# Substitutions in a Minibinder Against HslJ

The target is heat shock protein HslJ, from Dongia.

Target sequence: MSRQSACLITALAGCLLSACTNAADDAAADALTGAEWRITEIAGQSVLESSTATLRFDSDGRAGGRGPCNTYGAGYQISGARITFEAPFSTTMACDPALMEQERALFDLLSQIRSFGIGDDGVLVLTAEDGRTIIGHR

Starting binder sequence: RQARLDWLAEFREEQRKENPNLEKKPSPENPDVTIRVSKGTLSFAKSDGIVYAYFDPDDDDEPDEGYLMLQMTEDSFYRIVN

Here is the predicted structure of the unmutated complex.
């Protein structure tokens, strides 16, 4: 086998790896964006039945939705299975203390999220650096 | 930095239109920070560890409406303005 064949294989492998990485990033972003996710668990606790909580990812790096009490926004960035959020900003409504406590937990946990995964069942799991999770459904 | 600040003003205006029952307050007289954005001025005031953001648009077509404020943590504020 000539040295020319070895160089071609190496160059093709390099291009293929780069192309696969780019396609995987696009597929991950496409999987997150679009219809909003209904948040069902925050740090192992079910979202209270008296409220809804949602999370939407826009393609321009803006995320947000309804918290247990307030509407919120947060910037986000994706790299592969890694995701980070800027800490959120929100409206200033007052609600029952249990809703406001769960909202505070959501916002605090969002700022610590480091990765995401979407299972075969379509369930979104956002995982913080310390292993706590936010669970979302579509 | 400028895009994040512009988004904060846009988000406030969207919430004002979508949620007319949300609390409205005038901008503070002595804000801790004032930042020029594309369509007006954002003012930030801290109270009890929470940063509140107010948007004062250049072209206020509804001067009787009052202002909808947003809240964030100090950490969120620093990340938005950096």
């Amino acid at each position: 086998m000539s040295r020319q064949s070895a160089c071609l294989i190496t160059a093709l492998a390099g291009c293929l790896l780069s192309a696969c990485t780019n396609a995987a990033d696009d597929a991950a972003a496409d999987a997150l964006t679009g219809a909003e996710w209904r948040i069902t668990e925050i740090a192992g606790q079910s979202v209270l039945e008296s409220s809804t909580a949602t999370l939407r990812f826009d393609s321009d790096g803006r995320a947000g939705g309804r918290g247990p009490c307030n509407t919120y926004g947060a910037g986000y960035q994706i790299s592969g299975a890694r995701i980070t959020f800027e800490a959120p900003f929100s409206t200033t409504m007052a609600c029952d203390p249990a809703l406001m406590e769960q909202e505070r937990a959501l916002f605090d946990l969002l700022s610590q999220i480091r990765s995401f995964g979407i299972g075969d069942d379509g369930v979104l799991v956002l995982t913080a650096e310390d292993g706590r999770t936010i669970i979302g459904h579509r | 930095r400028q895009a994040r600040l512009d988004w904060l003003a846009e988000f406030r205006e969207e919430q004002r239109k979508e949620n007319p029952n949300l609390e409205k307050k005038p901008s503070p007289e002595n804000p801790d920070v004032t930042i020029r954005v594309s369509k007006g001025t954002l003012s930030f005031a801290k109270s009890d560890g929470i940063v509140y953001a107010y948007f004062d648009p250049d072209d206020d077509d509804e001067p009787d409406e009052g202002y909808l404020m947003l809240q964030m943590t100090e950490d969120s504020f620093y990340r938005i303005v950096n």

Every structure here is a computed model, and every effect on binding I report comes from a computed interface score, not from an experiment.

## Met69Arg

If you make Met69Arg in this binder, predicted binding to the target goes down, and by a lot. The reference, meaning the best design so far, is still the starting design. Met69 sits in a binder loop and makes only slight contact with Thr91 and Thr92 of the target. Arginine is longer and charged, but here the model can't place it with any confidence. So we don't know what it does at the surface, and the contacts leave the drop unexplained. The reference keeps Met69.

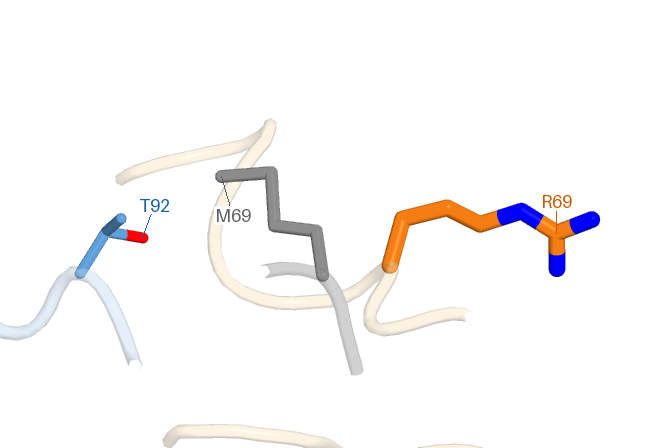
Met69Arg in close-up, with the old side chain in gray, the new one in orange and the target's Thr92 in blue. These views use one predicted model apiece and draw its polar contacts as dashes; a bond that most other predictions lack is treated as absent in the text.

## Lys25Ile + Ser27Lys + Met69Arg

We score the Lys25Ile + Ser27Lys + Met69Arg variant; the predicted verdict is beneficial. Lys25 and Ser27 are loop residues with no steady contact to the target. After the change, Ile25 just grazes Thr92 and Lys27 still touches nothing. Arg69 now has a clear job: it hydrogen-bonds to the target's Thr92 and lies against it. Some contacts go missing elsewhere, namely Gln71's side-chain bond to Ser90 and Ser76's packing on Ala87.

A polar threonine is a reasonable partner for arginine, so that new bond probably helps. But Met69Arg alone scored far worse, so the gain belongs to the combination, and we can't say which companion matters. All three substitutions carry forward.

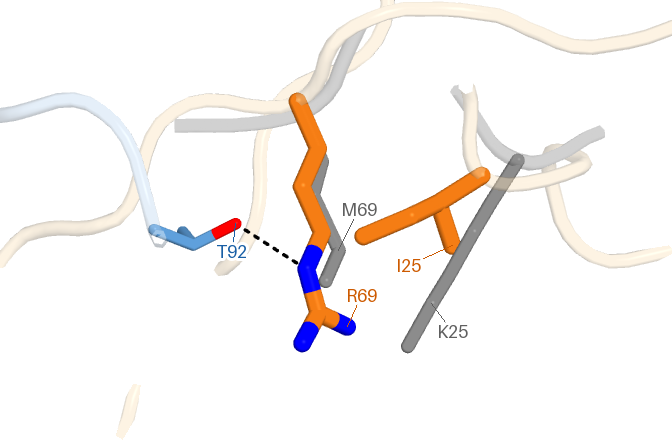
Met69Arg and Lys25Ile in close-up, with the target's Thr92.

## Trp7Ala

With Trp7Ala, binding is predicted to weaken, and the drop is large. Trp7 is on the binder's first helix. In the reference it covers a good stretch of target: Arg62, Gly73, Ala74, Gly75 and Phe89. Alanine is a single methyl group, and the model no longer gives a dependable placement. The likely reason is simple loss of size: alanine can't cover what the big aromatic ring covered. Trp7 stays in the reference.

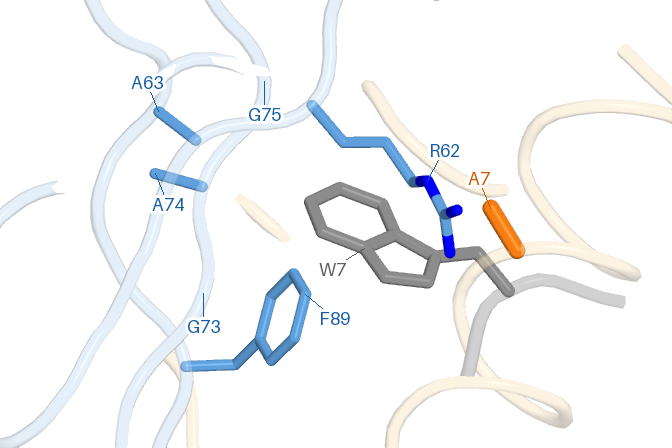
Trp7Ala in close-up, with Arg62, Ala63, Gly73, Ala74, Gly75 and Phe89 of the target.

## Asp6Glu + Asp60Ser

The predicted affinity of the Asp6Glu + Asp60Ser variant, set against the reference, comes out ahead. Asp6 is on the first helix, next door to Trp7, and Asp60 is out in a loop. Neither has a steady contact with the target, before or after. Glutamate keeps the negative charge on a longer side chain, while serine gives the charge up. Whatever helps here, it isn't a new contact at the interface, and the two substitutions were never separated. Both go into the reference.

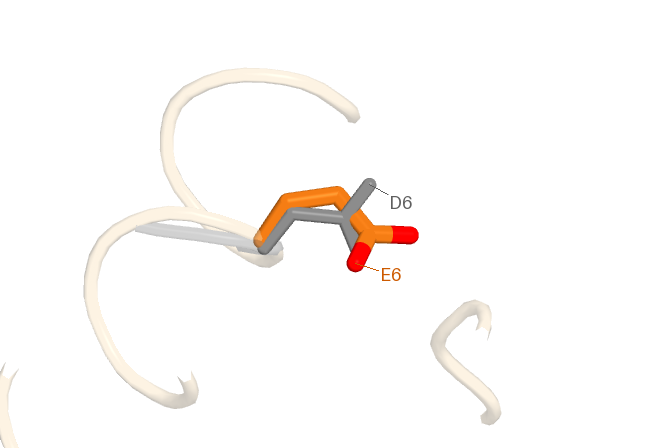
Asp6Glu in close-up, with no target residue close enough to be drawn.

## Leu22Tyr

With Leu22Tyr, the binder may well bind the target far less avidly, going by the prediction. Leu22 is a loop residue resting against the target's Met93, one greasy side chain on another. Tyrosine loses that contact and finds no steady replacement. Perhaps the larger ring, with its polar hydroxyl, is poorly accommodated where leucine sat. That's an inference from size and polarity; the model only shows the contact gone. Leu22 stays.

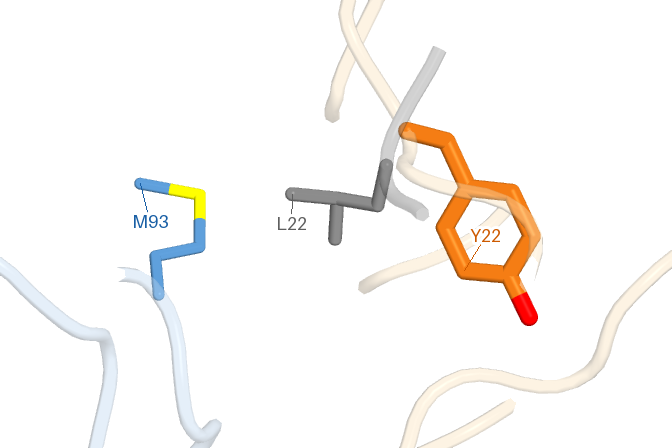
Leu22Tyr in close-up, with the target's Met93.

## Glu23Ala

If you make Glu23Ala in this binder, predicted binding to the target goes down, again by a large margin. Glu23 is the next residue along the same loop, and it has no steady contact with the target. Alanine removes its negative charge, and the model then fails to settle on a reliable arrangement. Since there was no direct contact to lose, the contacts don't tell us why this matters. It's a useful reminder that a residue can look idle and still be costly to change. The reference keeps Glu23.

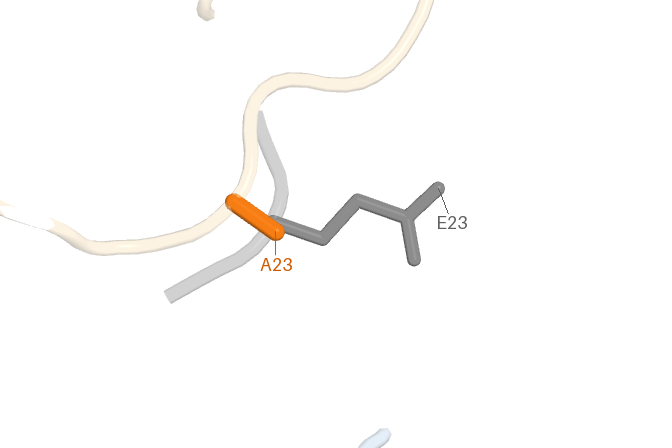
Glu23Ala in close-up, the variant laid onto the earlier design's pose, with no target residue close enough to be drawn.

## Tyr52Ile

We score the Tyr52Ile variant; the predicted verdict is detrimental, and heavily so. Tyr52 is on a strand of the binder, and its side chain lies against the target's Thr92. Isoleucine has no steady target contact at all. It is smaller and lacks the aromatic ring, so the likeliest reading is that it can't fill the space tyrosine filled beside Thr92. Tyr52 remains in the reference.

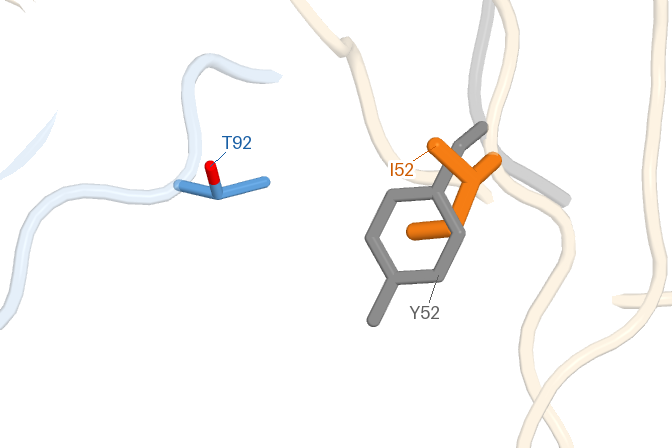
Tyr52Ile in close-up, with the target's Thr92.

## Glu10Asp + Gln71Asn + Arg79Lys

With Glu10Asp + Gln71Asn + Arg79Lys, binding is predicted to weaken, once more by a lot. On paper these are gentle swaps. In the reference, Glu10 on the first helix forms a salt bridge with the target's Arg62. Gln71, on a strand, pairs backbone to backbone with Ser90 and packs against Thr92. Arg79, on the second helix, only brushes Glu86.

In the variant, none of the three new residues is placed with confidence. Aspartate and asparagine keep the chemistry of the originals but are each one carbon shorter, so lost reach is a fair suspicion. The substitutions came together, though, so none can be blamed alone. All three are dropped.

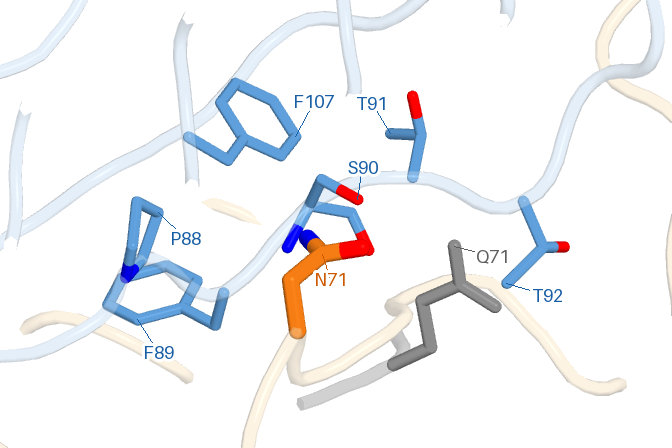
Gln71Asn in close-up, the variant laid onto the earlier design's pose, with target residues including Ser90, Thr91 and Thr92.

## Leu8Gln + Phe11Lys + Arg69Lys

The predicted affinity of the Leu8Gln + Phe11Lys + Arg69Lys variant, set against the reference, comes out far behind. Leu8 and Phe11 are on the first helix and both press on the target's Phe89; Phe11 also reaches Thr71 and Tyr72. Arg69 is the loop residue bonded to Thr92.

The variant has no dependable pose, so we can't list its contacts. What we can say is that two nonpolar side chains next to an aromatic target residue became polar or charged, which probably suits that patch badly. How much each substitution contributes is unknown. The reference is unchanged.

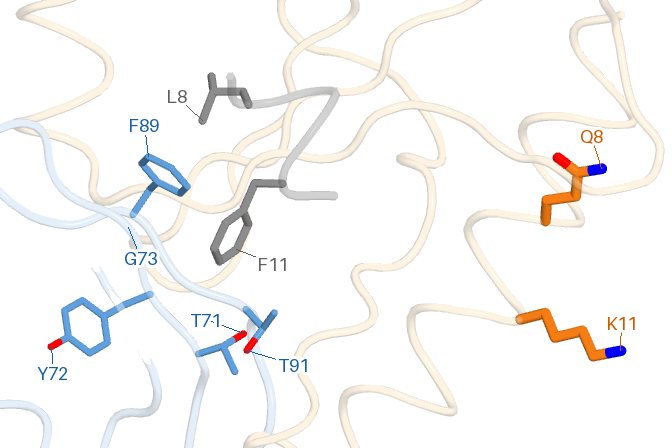
Phe11Lys and Leu8Gln in close-up, the variant laid onto the earlier design's pose, with Thr71, Tyr72, Gly73, Phe89 and Thr91 of the target.

## Leu70Gln

With Leu70Gln, the binder may well bind the target much less avidly, the model suggests. Leu70 is on a strand and packs on two target residues, Phe89 and Thr91. Glutamine keeps the first and loses the second. Phe11 picks up Ser90, but three contacts to Thr92 disappear: the packing from Tyr52, the packing from Gln71 and the hydrogen bond from Arg69.

This is a single substitution, so the drop is its own. A polar amide is likely a poorer match than leucine beside Phe89, and the surrounding contacts suffer too. Leu70 stays.

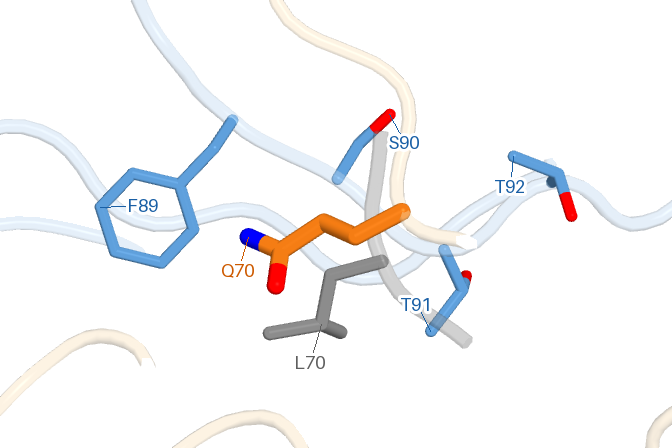
Leu70Gln in close-up, with Phe89, Ser90, Thr91 and Thr92 of the target.

## Phe11Val + Gln15Asn + Leu70Phe

If you make Phe11Val + Gln15Asn + Leu70Phe in this binder, predicted binding to the target goes down, with another large drop. Phe11 packs on the target's Thr71, Tyr72 and Phe89. Gln15, one turn further along that helix, hydrogen-bonds to Thr71 and touches Thr91. Leu70 covers Phe89 and Thr91 from its strand.

None of the replacements gets a trustworthy position. Two side chains shrink and one grows, so the shape of this patch is probably disturbed, but the trio can't be untangled. The reference keeps all three original residues.

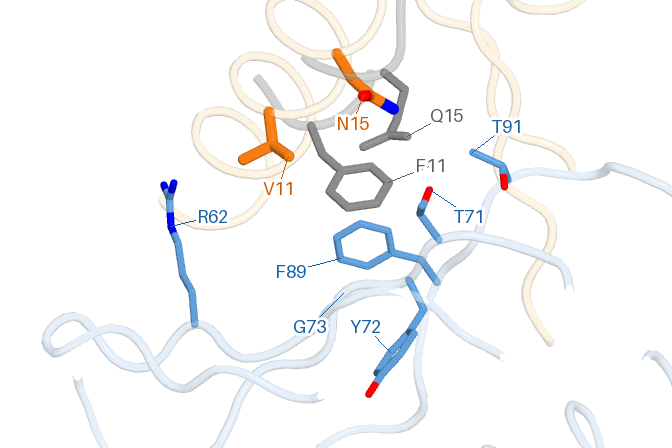
Phe11Val and Gln15Asn in close-up, the variant laid onto the earlier design's pose, with target residues including Thr71, Tyr72, Phe89 and Thr91.

## Trp7Arg + Val33Ala + Gln71Arg

We score the Trp7Arg + Val33Ala + Gln71Arg variant; the predicted verdict is strongly detrimental. Trp7 is the broad contact on the first helix, over Arg62, Gly73, Ala74, Gly75 and Phe89. Gln71 is the strand residue paired with Ser90. Val33, on another strand, has no steady target contact.

Again the model offers no placement we can rely on. Arginine at position 7 would give up the aromatic surface and bring a positive charge toward the target's own Arg62, a plausible handicap. It is only one of three changes, however. None is kept.

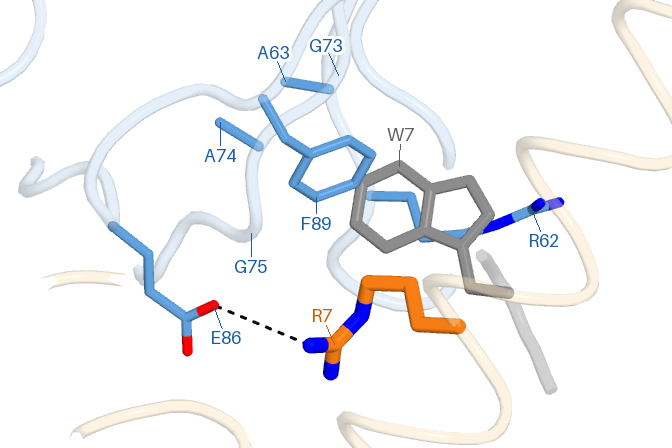
Trp7Arg in close-up, with target residues including Arg62, Gly73, Ala74 and Phe89.

## Glu10Asp + Phe11Leu + Gln15Trp

With Glu10Asp + Phe11Leu + Gln15Trp, binding is predicted to weaken, and markedly. This time we can see the new contacts. Asp10 no longer holds the salt bridge to the target's Arg62. Leu11 still packs on Phe89 but lets go of Thr71 and Tyr72. Trp15 keeps touching Thr71 and Thr91, yet the hydrogen bond glutamine made to Thr71 is gone.

So each position gives something up, and the shorter acid and the smaller nonpolar side chain plausibly both count. We can't divide the loss among them. The reference stands.

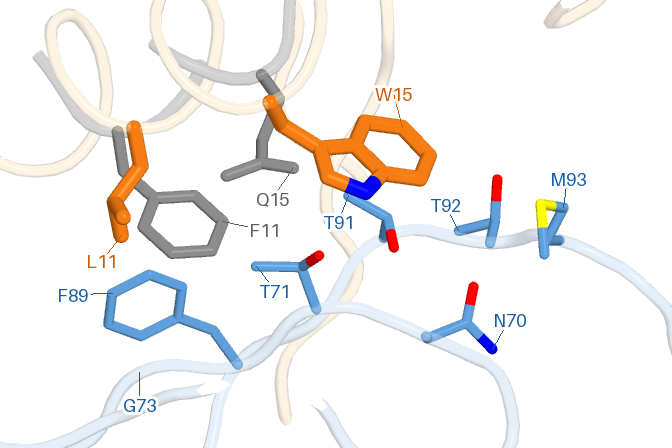
Gln15Trp and Phe11Leu in close-up, with target residues including Thr71, Phe89, Thr91 and Met93.

## Trp7Tyr + Gln71Thr + Arg79Tyr

The predicted affinity of the Trp7Tyr + Gln71Thr + Arg79Tyr variant, set against the reference, comes out far behind. Tyr7 still packs on the target's Arg62 and Phe89, and its side chain bonds to the backbone of Ala63, but it loses Gly73, Ala74 and Gly75. Thr71 keeps the backbone pairing with Ser90 and loses the packing on Thr92. Tyr79 gains both a hydrogen bond to Glu86 and packing against it.

Elsewhere, Arg4's salt bridge to Glu86 goes, along with Tyr52's packing on Thr92 and Arg69's bond to it. Tyrosine is aromatic but smaller than tryptophan, which may be why the glycine and alanine contacts vanish. New bonds evidently don't make up for the whole set of losses. All three substitutions are dropped.

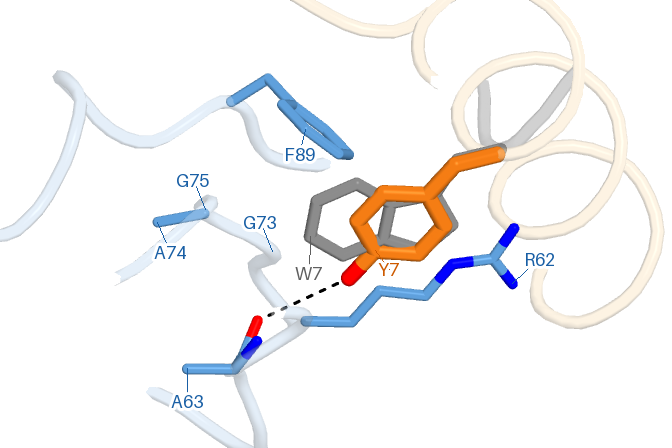
Trp7Tyr in close-up, with Arg62, Ala63, Gly73, Ala74, Gly75 and Phe89 of the target.

## Arg12Ile

With Arg12Ile, the binder may well bind the target more avidly, according to the model. Arg12 is on the first helix, right after Phe11, but has no steady contact with the target. Neither does Ile12. The substitution trades a positive charge for a nonpolar side chain, and because it's made alone, the predicted gain is its own. The contacts don't show where that gain comes from. Ile12 joins the reference.

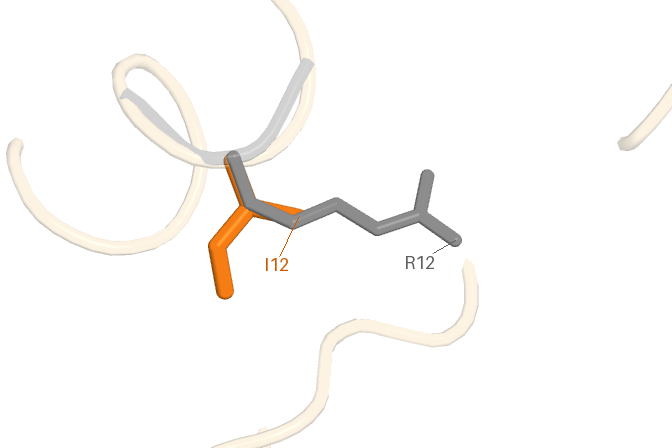
Arg12Ile in close-up, with no target residue close enough to be drawn.

## Ala45Tyr

If you make Ala45Tyr in this binder, predicted binding to the target goes up. Position 45 is on a strand, and neither alanine nor tyrosine touches the target there. The contacts that shift are elsewhere. On the second helix, Ser76 and Ile80 now pack on the target's Ala87, and Ser76's side chain bonds to the backbone of Pro88 instead of Ala87. On the other side of the ledger, Arg4's salt bridge to Glu86 and Leu70's packing on Ser90 are lost.

Any benefit must be indirect, and how a tyrosine at 45 brings it about isn't visible in the contacts. Tyr45 is carried forward.

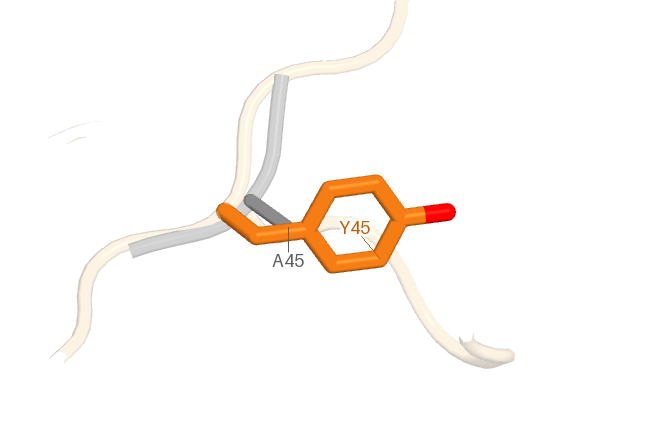
Ala45Tyr in close-up, with no target residue close enough to be drawn.

## Arg69Lys

We score the Arg69Lys variant; the predicted verdict is detrimental, by a wide margin. Both side chains are long and positively charged, so this isolates something subtle. Arg69 hydrogen-bonds to the target's Thr92 and packs on it. Lys69 still packs there, but the bond now comes from its backbone, not its side chain.

Gln15 and Leu22 gain touches on Thr91. Meanwhile Gln15 loses its bond to Thr71, Leu70 loses Thr91, and Ser76 loses its bond to Pro88's backbone. Positive charge alone apparently isn't enough at this position. Arg69 stays.

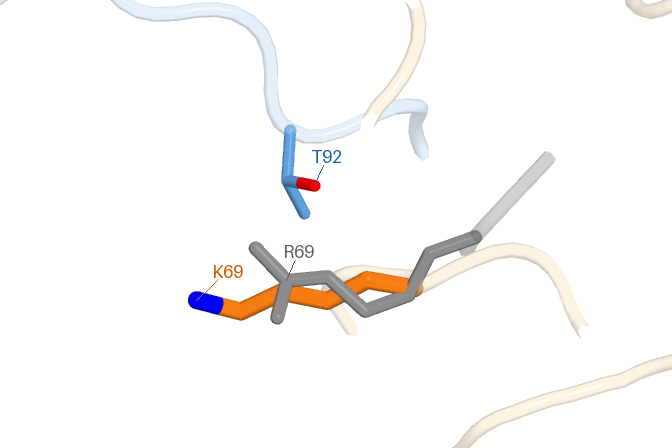
Arg69Lys in close-up, with the target's Thr92.

## Leu22Ala

With Leu22Ala, predicted binding holds steady. Leucine's contact with the target's Met93 disappears, and alanine makes no steady contact in its place. Yet the score hardly moves, so that contact seems to be worth little by itself. It also sharpens our reading of Leu22Tyr: losing Met93 can't be the full story there, and the bulk or polarity of tyrosine is a better suspect. With no gain to carry forward, the reference keeps Leu22.

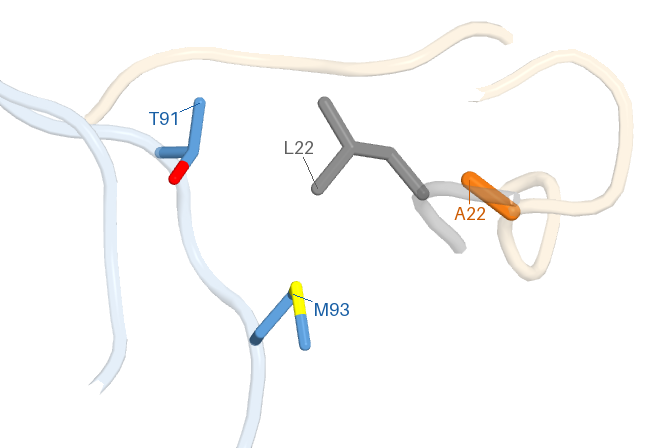
Leu22Ala in close-up, with Thr91 and Met93 of the target.

## The design we end with

The overall best is therefore the Ala45Tyr variant, which also carries Lys25Ile, Ser27Lys, Met69Arg, Asp6Glu, Asp60Ser and Arg12Ile. It is predicted to bind far better than the starting design.

Final binder sequence: RQARLEWLAEFIEEQRKENPNLEKIPKPENPDVTIRVSKGTLSFYKSDGIVYAYFDPDDSDEPDEGYLRLQMTEDSFYRIVN

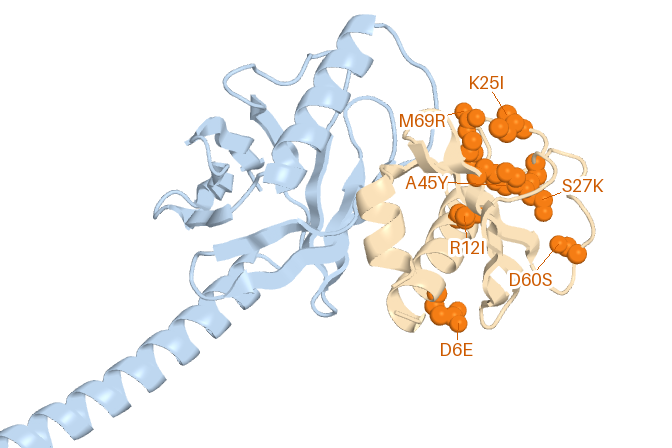
The whole final complex, with the target in pale blue, the binder in pale orange and the side chains that differ from the start as orange spheres.

## What this target wants from a binder

Start with the first helix. The predictions favor a large aromatic at position 7, and tryptophan in particular, over the target's Arg62, Gly73, Ala74 and Phe89. Alanine alone was costly there, and arginine and tyrosine both sat in variants that fell far behind. Nearby, keep nonpolar side chains at 8 and 11 facing Phe89, with phenylalanine at 11 also covering Thr71 and Tyr72. Glutamate at 10 pairs with Arg62, and glutamine at 15 bonds to Thr71. The evidence at 8, 10, 11 and 15 comes only from combined substitutions, so hold it more loosely.

Then the stretch from Ser90 to Thr92. Here the predictions favor tyrosine at 52, leucine at 70 and arginine at 69, the last in the company of Ile25 and Lys27. Gln71 pairs its backbone with Ser90, and every variant that changed it scored far worse, though never on its own. Leucine at 22 is optional: alanine does as well, tyrosine does not.

What should you avoid? Polar replacements beside Phe89, a positive charge facing Arg62, and the assumption that a similar residue is a safe one. Finally, look beyond the contacts. Changes at 12 and 45 are predicted to help without touching the target, and Glu23Ala to hurt just as silently.